# Questions and answers on a nanobody facing a sulfur carrier protein

Q: What surface of the target does the binder cover?

A: The binder covers a patch built from strand residues F60, V85, A86, A87, I88 and A89, the charged loop E63, E64, D65 and R67, the exposed ring of F68, and S9 near the start of the chain. The target is the molybdopterin synthase sulfur carrier subunit from Verrucomicrobiae, a small protein that carries sulfur for molybdenum cofactor synthesis.

Target sequence: MPVIIRIPSSLRNLADARDNFLTEASTVGEALDCLLKDCPDLKPHLEDERGNLPPFINVFLNEEDIRFLDGKASQCQQGDEISIVAAIAGG

Q: What does the starting nanobody bring to that patch?

A: Its T33, F37, F47, A50 and V94 surround the target's F68. R54 in CDR2 pairs with the target's E64, while the long CDR3 lies along F60, I88 and S9. Binder numbering is sequential along the chain shown, not a standard antibody scheme.

Starting binder sequence: QVQLQESGGGLVQAGDSLRLSCAASGRTFDISTMGWFRQAPGKEREFVAASGRRLTYADSVKGRFTISRNNAKNTVYLQMNSLKPEDTAVYYCVASKVYYDRETGDLVAYDYWGQGTQVTVSS

Folding the sequences together gives this model.
């Protein structure tokens, strides 16, 4: 059973119009790497020049921001949802 | 939309304790997570602790720091025990709102940051 990556509506055209990407992975980082291998056009939107998430992109594991977990090393299990989110400053 | 005010920083000696507070004001009813990051001189800001769906801590502070939250006051606290010189940093409060956009179904997140409070631990 896979881990589910939810692709935000603004990026779906770079993933063959898919809402979701299914993969086998044990960490969030592995799951994202699988997505970028399958959809290389997403790479400039999800990685900066050093391979890190750009500052305007956040990643959630089952609605918990991975910054408050173990980052890309956060462990994931079958049926977990990884959501890619644009971060917007408040105000 | 949300303003955060930290307090409780200061200069202490190694082994001492401090308690930081962060009060949120404004549109606070839908804050999902409150927490703390810190930034030492010349280093990148790093996660310390958060109170959201559960309590989480960076490995470097586990067992020494305790986060707690008073939702009625929209206030988060960081009790810092057994302080070390390595804990010297500006401590920033963060609050996050998370919800689903009605039209797209996308998860949306907003972060709000405080101005920071200095903690200095001398040996």
């Amino acid at each position: 059973m896979p881990v589910i990556i939810r692709i935000p509506s603004s990026l779906r055209n770079l993933a063959d119009a898919r809402d979701n990407f299914l993969t086998e992975a044990s960490t969030v980082g592995e799951a994202l790497d699988c997505l970028l291998k399958d959809c290389p056009d997403l790479k400039p939107h999800l990685e900066d020049e050093r391979g890190n998430l750009p500052p305007f992109i956040n990643v959630f594991l089952n609605e918990e921001d991975i910054r408050f977990l173990d980052g890309k090393a956060s462990q994931c299990q079958q049926g977990d949802e990884i959501s890619i989110v644009a971060a917007i400053a408040g105000g | 939309q949300v303003q955060l005010q930290e307090s409780g920083g200061g200069l202490v000696q190694a082994g001492d304790s401090l308690r930081l507070s962060c009060a949120a004001s404004g549109r606070t009813f839908d804050i999902s997570t409150m927490g703390w990051f810190r930034q030492a001189p010349g280093k990148e800001r790093e996660f310390v602790a958060a109170s959201g769906r559960r309590l989480t801590y960076a490995d470097s502070v586990k067992g020494r720091f305790t986060i707690s939250r008073n939702n009625a006051k929209n206030t988060v606290y960081l009790q810092m025990n057994s302080l070390k010189p390595e804990d010297t940093a500006v401590y920033y409060c963060v609050a996050s709102k998370v919800y689903y956009d009605r039209e797209t179904g996308d998860l949306v997140a907003y972060d709000y940051w405080g101005q920071g409070t200095q903690v200095t631990v001398s040996s």

Structures and outcomes alike are computed, and no experiment has checked any of them. Each mutant is compared with the template, the best design so far.

## 1. Positions 109 and 110

Q: What do two CDR3 swaps, A to S at position 109 and Y to Q at position 110, do together?

A: This mutant is a far better predicted binder and becomes the template. A109 only touches the target's F60; S109 keeps that contact and adds an H-bond to N58, while its backbone now pairs with A86 and I88. Q110 still lies on I88 and G90 and adds an H-bond to the backbone of A89. The gain probably reflects added polar contacts beside a strand, but the two swaps can't be separated.

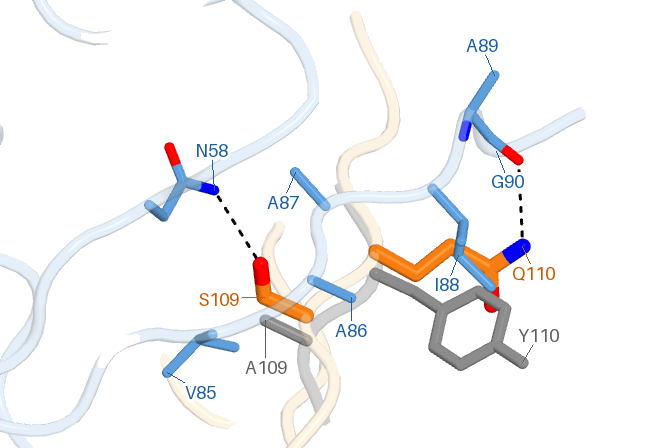
A to S at 109 and Y to Q at 110, near target N58, V85, A86, A87, I88, A89 and G90; old side chains are gray, new ones orange and target residues blue. Throughout, dashed lines are the polar contacts of just the one model drawn; the text follows the consensus of the predictions, so the two can differ.

## 2. Position 98

Q: What does a swap from V to L at position 98, in CDR3, do?

A: It is predicted to impair binding, so the template stays. Both V98 and L98 rest on the target's F60, but S96 nearby loses its contact with F68. The larger side chain may crowd its surroundings, though the contacts give only a hint of this.

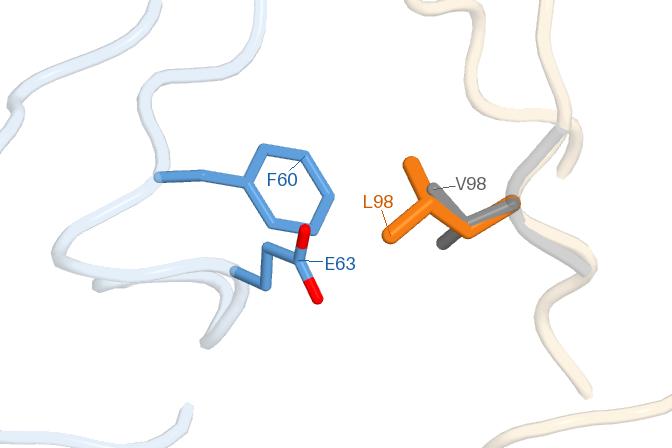
V to L at 98, with target F60 and E63.

## 3. Position 96

Q: What follows from a swap from S to D at position 96, in CDR3?

A: The mutant comes out far behind in the prediction and is dropped. S96 sits against the target's F68. D96 stays there but brings its negative charge close to the target's D65, without pairing with any positive residue. Repulsion between like charges is the likely cost.

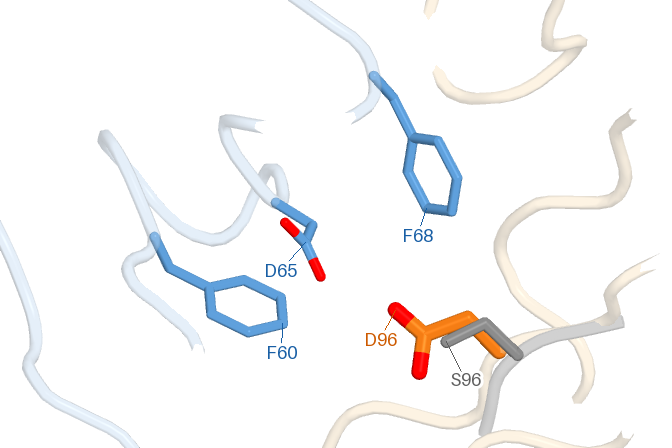
S to D at 96, with target F60, D65 and F68.

## 4. Position 96 again

Q: And a swap from S to E at the same position?

A: This mutant is a better predicted binder, and it becomes the template. E96 keeps the contact with the target's F68, also lies against D65, and forms a salt bridge with R67. It is still close to D65's like charge, so the benefit probably comes from its longer reach.

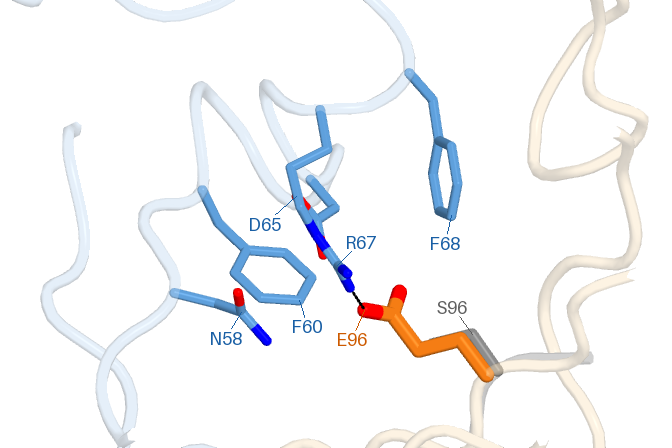
S to E at 96, with target N58, F60, D65, R67 and F68.

## 5. Positions 56 and 111

Q: What happens with T to S at position 56, in CDR2, and D to Y at position 111, in CDR3?

A: Together they are predicted to impair binding badly, and the template is unchanged. S56 keeps T56's H-bond to the backbone of the target's F68. Y111 gives up D111's salt bridge with R67 and gains an H-bond to D65, while the backbone pairing with G90 survives. Losing the charge pair is a plausible cause, but the pair of swaps was not split.

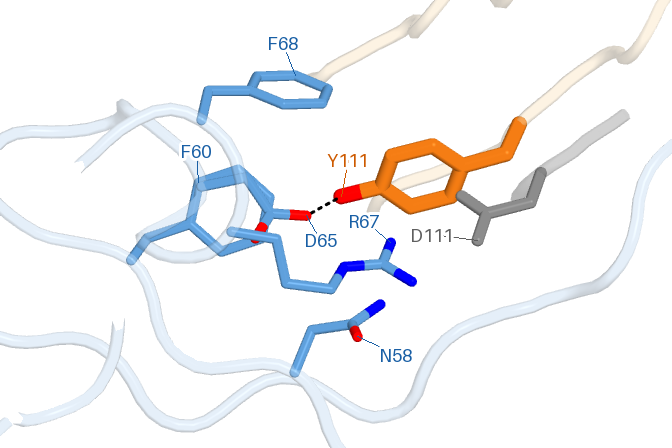
D to Y at 111, with target N58, F60, D65, R67 and F68.

## 6. Position 96, charge reversed

Q: What does a swap from E to R at position 96 do to the template?

A: It comes out far behind in the prediction, so E96 remains. E96 pairs with the target's R67 and rests on D65 and F68. For R96 the model gives no placement that can be trusted, so its contacts can't be read. A positive charge facing R67 is one possible problem.

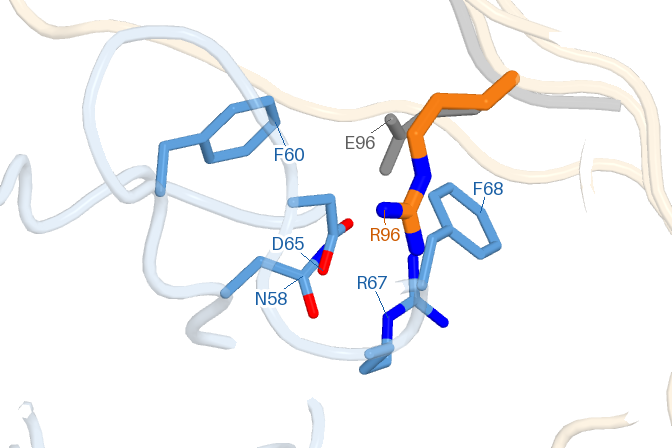
E to R at 96, laid onto the earlier design's pose, with target N58, F60, D65, R67 and F68.

## 7. Position 56

Q: How does the template respond to T to Q at position 56, in CDR2?

A: The mutant is a poorer predicted binder, and T56 stays. Q56 keeps the H-bond to the backbone of the target's F68 and also lies against its ring, yet R53 loses its contact with E63. The longer side chain may disturb its neighbors; the contacts don't settle it.

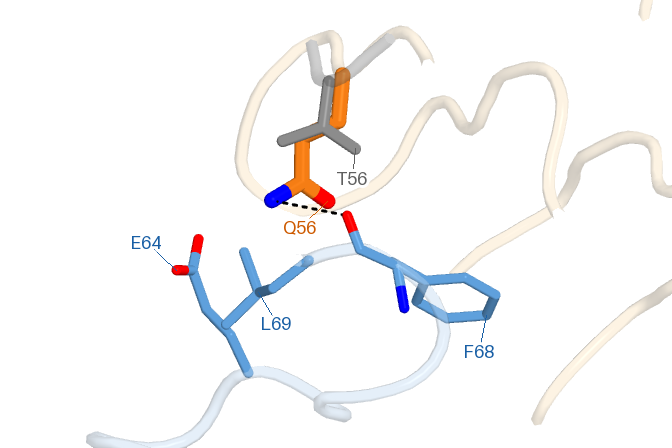
T to Q at 56, with target E64, F68 and L69.

## 8. Positions 94 and 98

Q: What do V to K at position 94 and V to N at position 98, both in CDR3, do?

A: Binding is predicted to be much impaired, and the template holds. V94 rests on the target's F68; K94 leaves it for a salt bridge with D65, close to the like charge of R67. N98 still touches F60, but Q110 loses I88 and G90. Putting polar groups where the template has greasy ones probably hurts, though neither swap can be blamed alone.

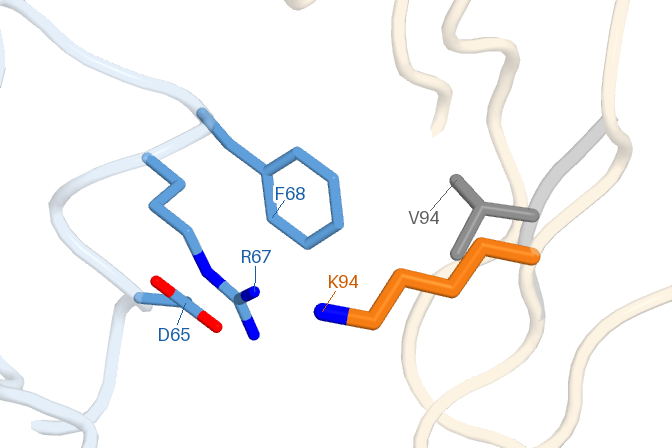
V to K at 94, with target D65, R67 and F68.

## 9. Position 104

Q: What does a swap from T to N at position 104, in CDR3, change?

A: Predicted binding is about level, so the template carries on. T104 and N104 both only graze the target's S9. A position with so little contact probably has little influence.

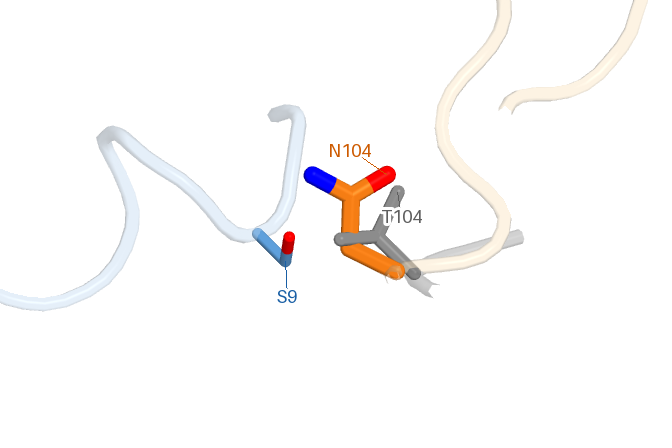
T to N at 104, with target S9.

## 10. Positions 104 and 109

Q: What becomes of the template with T to V at position 104 and S to K at position 109?

A: It is a far poorer predicted binder, and both swaps are set aside. V104 still only grazes the target's S9. K109 keeps the H-bond to N58 and the backbone pairing with A86 and I88, and covers more of N58, F60 and A87, but its charge lies close to R67. Like-charge repulsion is a reasonable suspect, although the swaps came together.

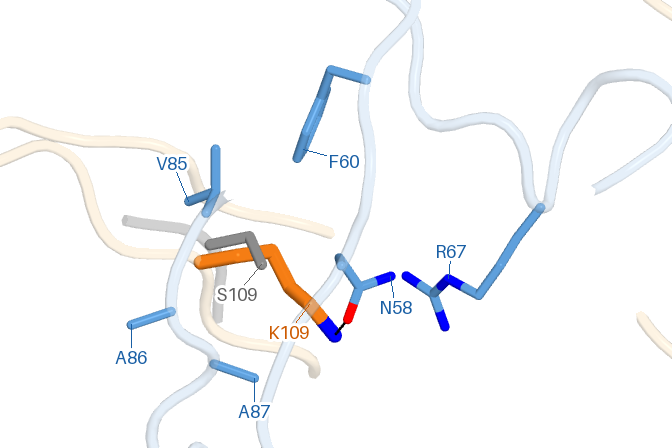
S to K at 109, with target N58, F60, R67, V85, A86 and A87.

## 11. Position 96, charge removed

Q: What does E to Q at position 96 do?

A: The prediction puts it roughly even with the template, which is kept. Q96 loses the salt bridge with the target's R67 but also the like charge near D65, to which it now H-bonds. It still rests on D65 and F68. These changes may offset each other, so a negative charge seems unnecessary here.

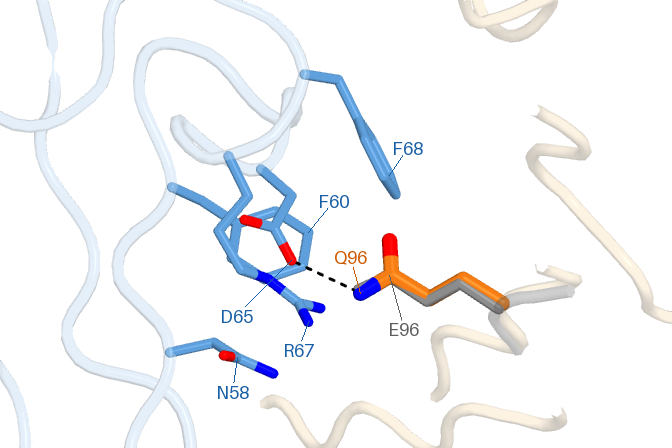
E to Q at 96, with target N58, F60, D65, R67 and F68.

## 12. Positions 33 and 99

Q: What do T to D at position 33, in CDR1, and Y to F at position 99, in CDR3, do together?

A: This mutant comes out behind in the prediction, and the template remains. D33 still touches the target's F68, as T33 does, but V94 loses its contact there. F99, like Y99, only brushes I88. A charge against an aromatic ring is a likely burden, though the swaps were not tested apart.

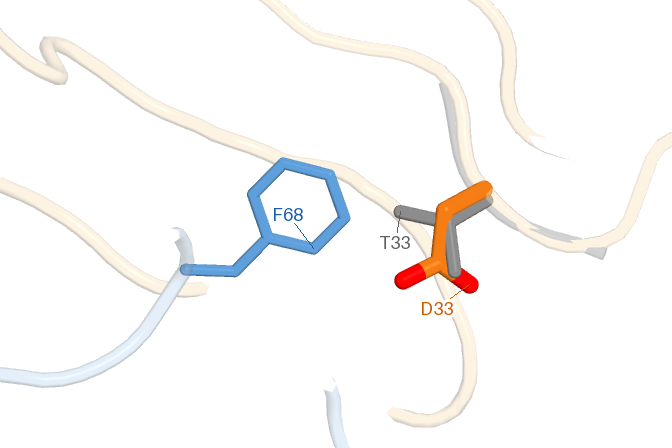
T to D at 33, with target F68.

## 13. Position 53

Q: How does the template fare with R to K at position 53, in CDR2?

A: It is predicted to bind about equally well, so R53 is retained. R53 forms a salt bridge with the target's E63; K53 instead H-bonds to the backbone of N62 and lies against E64. Either positive side chain probably suits this acidic loop.

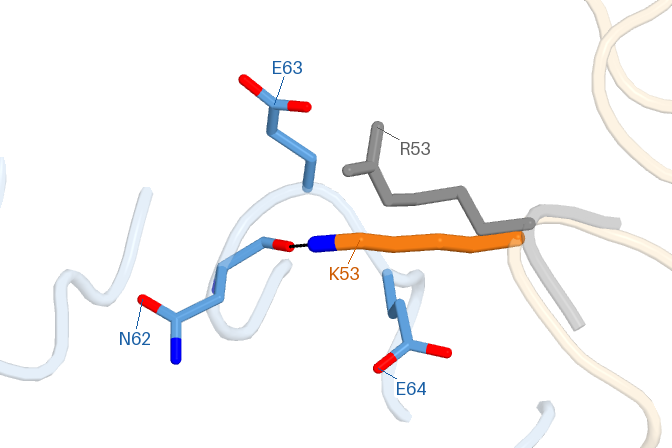
R to K at 53, with target N62, E63 and E64.

## 14. Positions 106 and 109

Q: What do D to L at position 106 and S to V at position 109, both in CDR3, do?

A: They are predicted to impair binding severely, and the template stands. D106 H-bonds to the side chain and backbone of the target's S9; L106 only skims it. V109 covers N58, F60, V85 and A87 but loses the H-bond to N58 and the backbone pairing with A86. Lost polar contacts probably outweigh the added greasy ones, with the shares unknown.

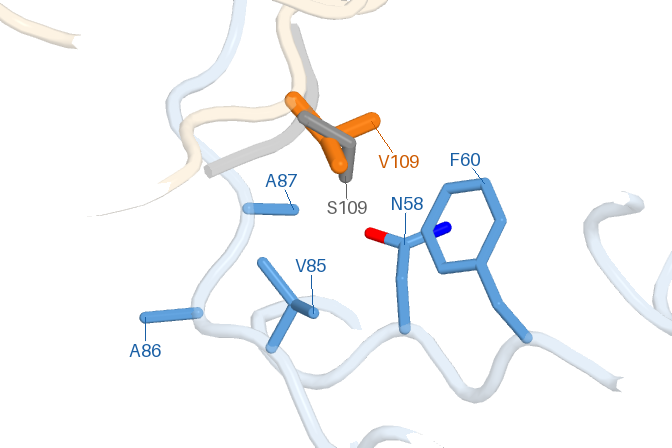
S to V at 109, with target N58, F60, V85, A86 and A87.

## 15. Position 99

Q: What does Y to M at position 99, in CDR3, do?

A: There is almost no predicted difference, and the template is kept. Y99 just brushes the target's I88, and M99 has no steady contact at all. With so little to lose, a neutral result is unsurprising.

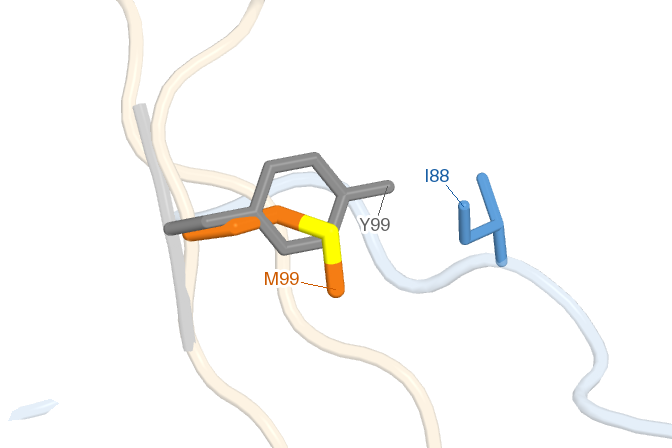
Y to M at 99, with target I88.

## 16. Position 107

Q: What does L to S at position 107, in CDR3, do?

A: The mutant is predicted to match the template closely and does not replace it. L107 and S107 both touch the target's V85. The small contact that remains may be all this position provides.

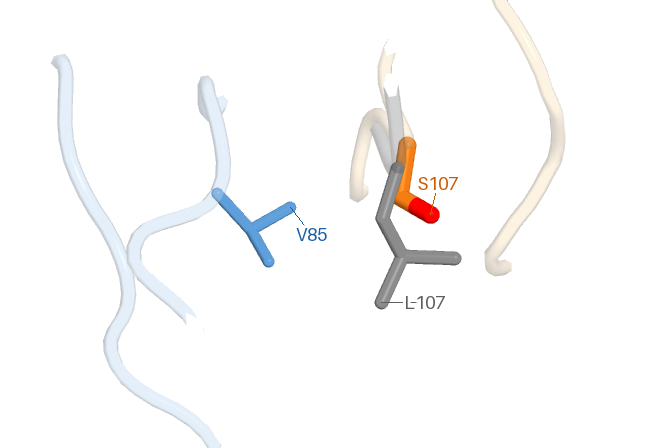
L to S at 107, with target V85.

## 17. Positions 53 and 109

Q: What happens with R to Q at position 53 and S to T at position 109?

A: Predicted binding barely shifts, so the template is unchanged. Q53 swaps the salt bridge with the target's E63 for an H-bond. T109 keeps S109's H-bond to N58, contact with F60 and backbone pairing with A86 and I88, probably because it too is small and carries a hydroxyl.

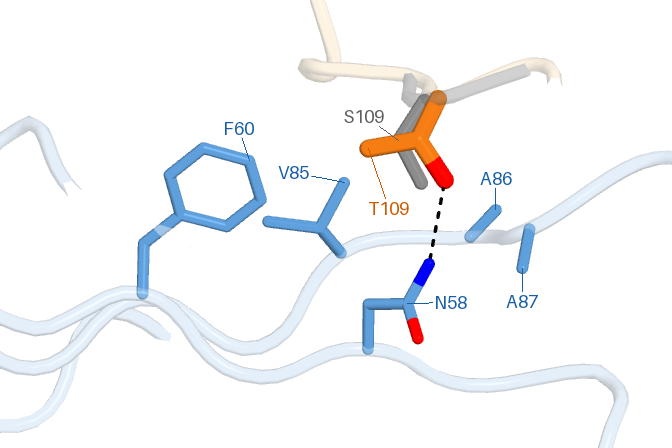
S to T at 109, with target N58, F60, V85, A86 and A87.

## The final design

Q: Which design ends up best?

A: The fourth mutant, with E96, S109 and Q110, is predicted to bind far better than the start.

Final binder sequence: QVQLQESGGGLVQAGDSLRLSCAASGRTFDISTMGWFRQAPGKEREFVAASGRRLTYADSVKGRFTISRNNAKNTVYLQMNSLKPEDTAVYYCVAEKVYYDRETGDLVSQDYWGQGTQVTVSS

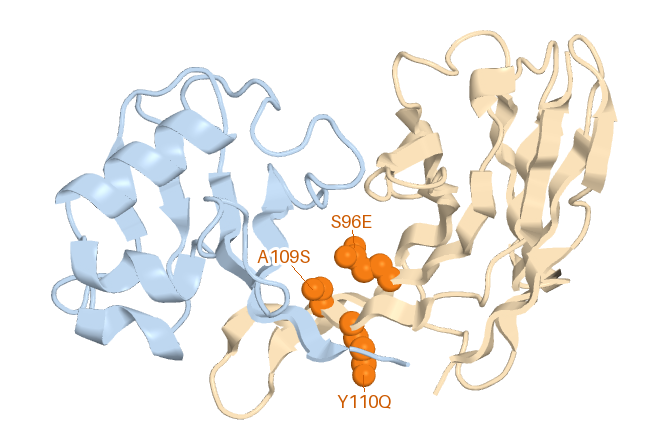
The whole final complex, target pale blue and binder pale orange, with the side chains that differ from the start as orange spheres.

## What this target wants from a binder

Q: Which positions carry the interface, and what does each need?

A: The predictions favor a snug, uncharged pocket around the target's F68, formed by T33, F37, F47, A50 and V94. At 56, T is favored over the longer Q. At 98, V does better than L beside F60.

At 109 they favor a small hydroxyl side chain, S or T, next to N58 and the strand at A86 and I88; the mutants with K or V there fare far worse, though each carried a second swap. Position 96 wants a side chain long enough to lie over D65 and F68: E and Q are about equal, while D and R are much poorer.

An acid at 106 facing S9 and another at 111 facing R67 look worth keeping, but both were changed only alongside other swaps. At 53, R, K and perhaps Q serve near the acidic loop. Positions 99, 104 and 107 appear tolerant of the single swaps tried.

Q: What is best avoided?

A: The predictions disfavor a short acid near D65, and they caution, less firmly, against extra positive charge near R67 and charged groups against F68. More contact is not always better: several poorer predicted binders touch more of the target than the template does.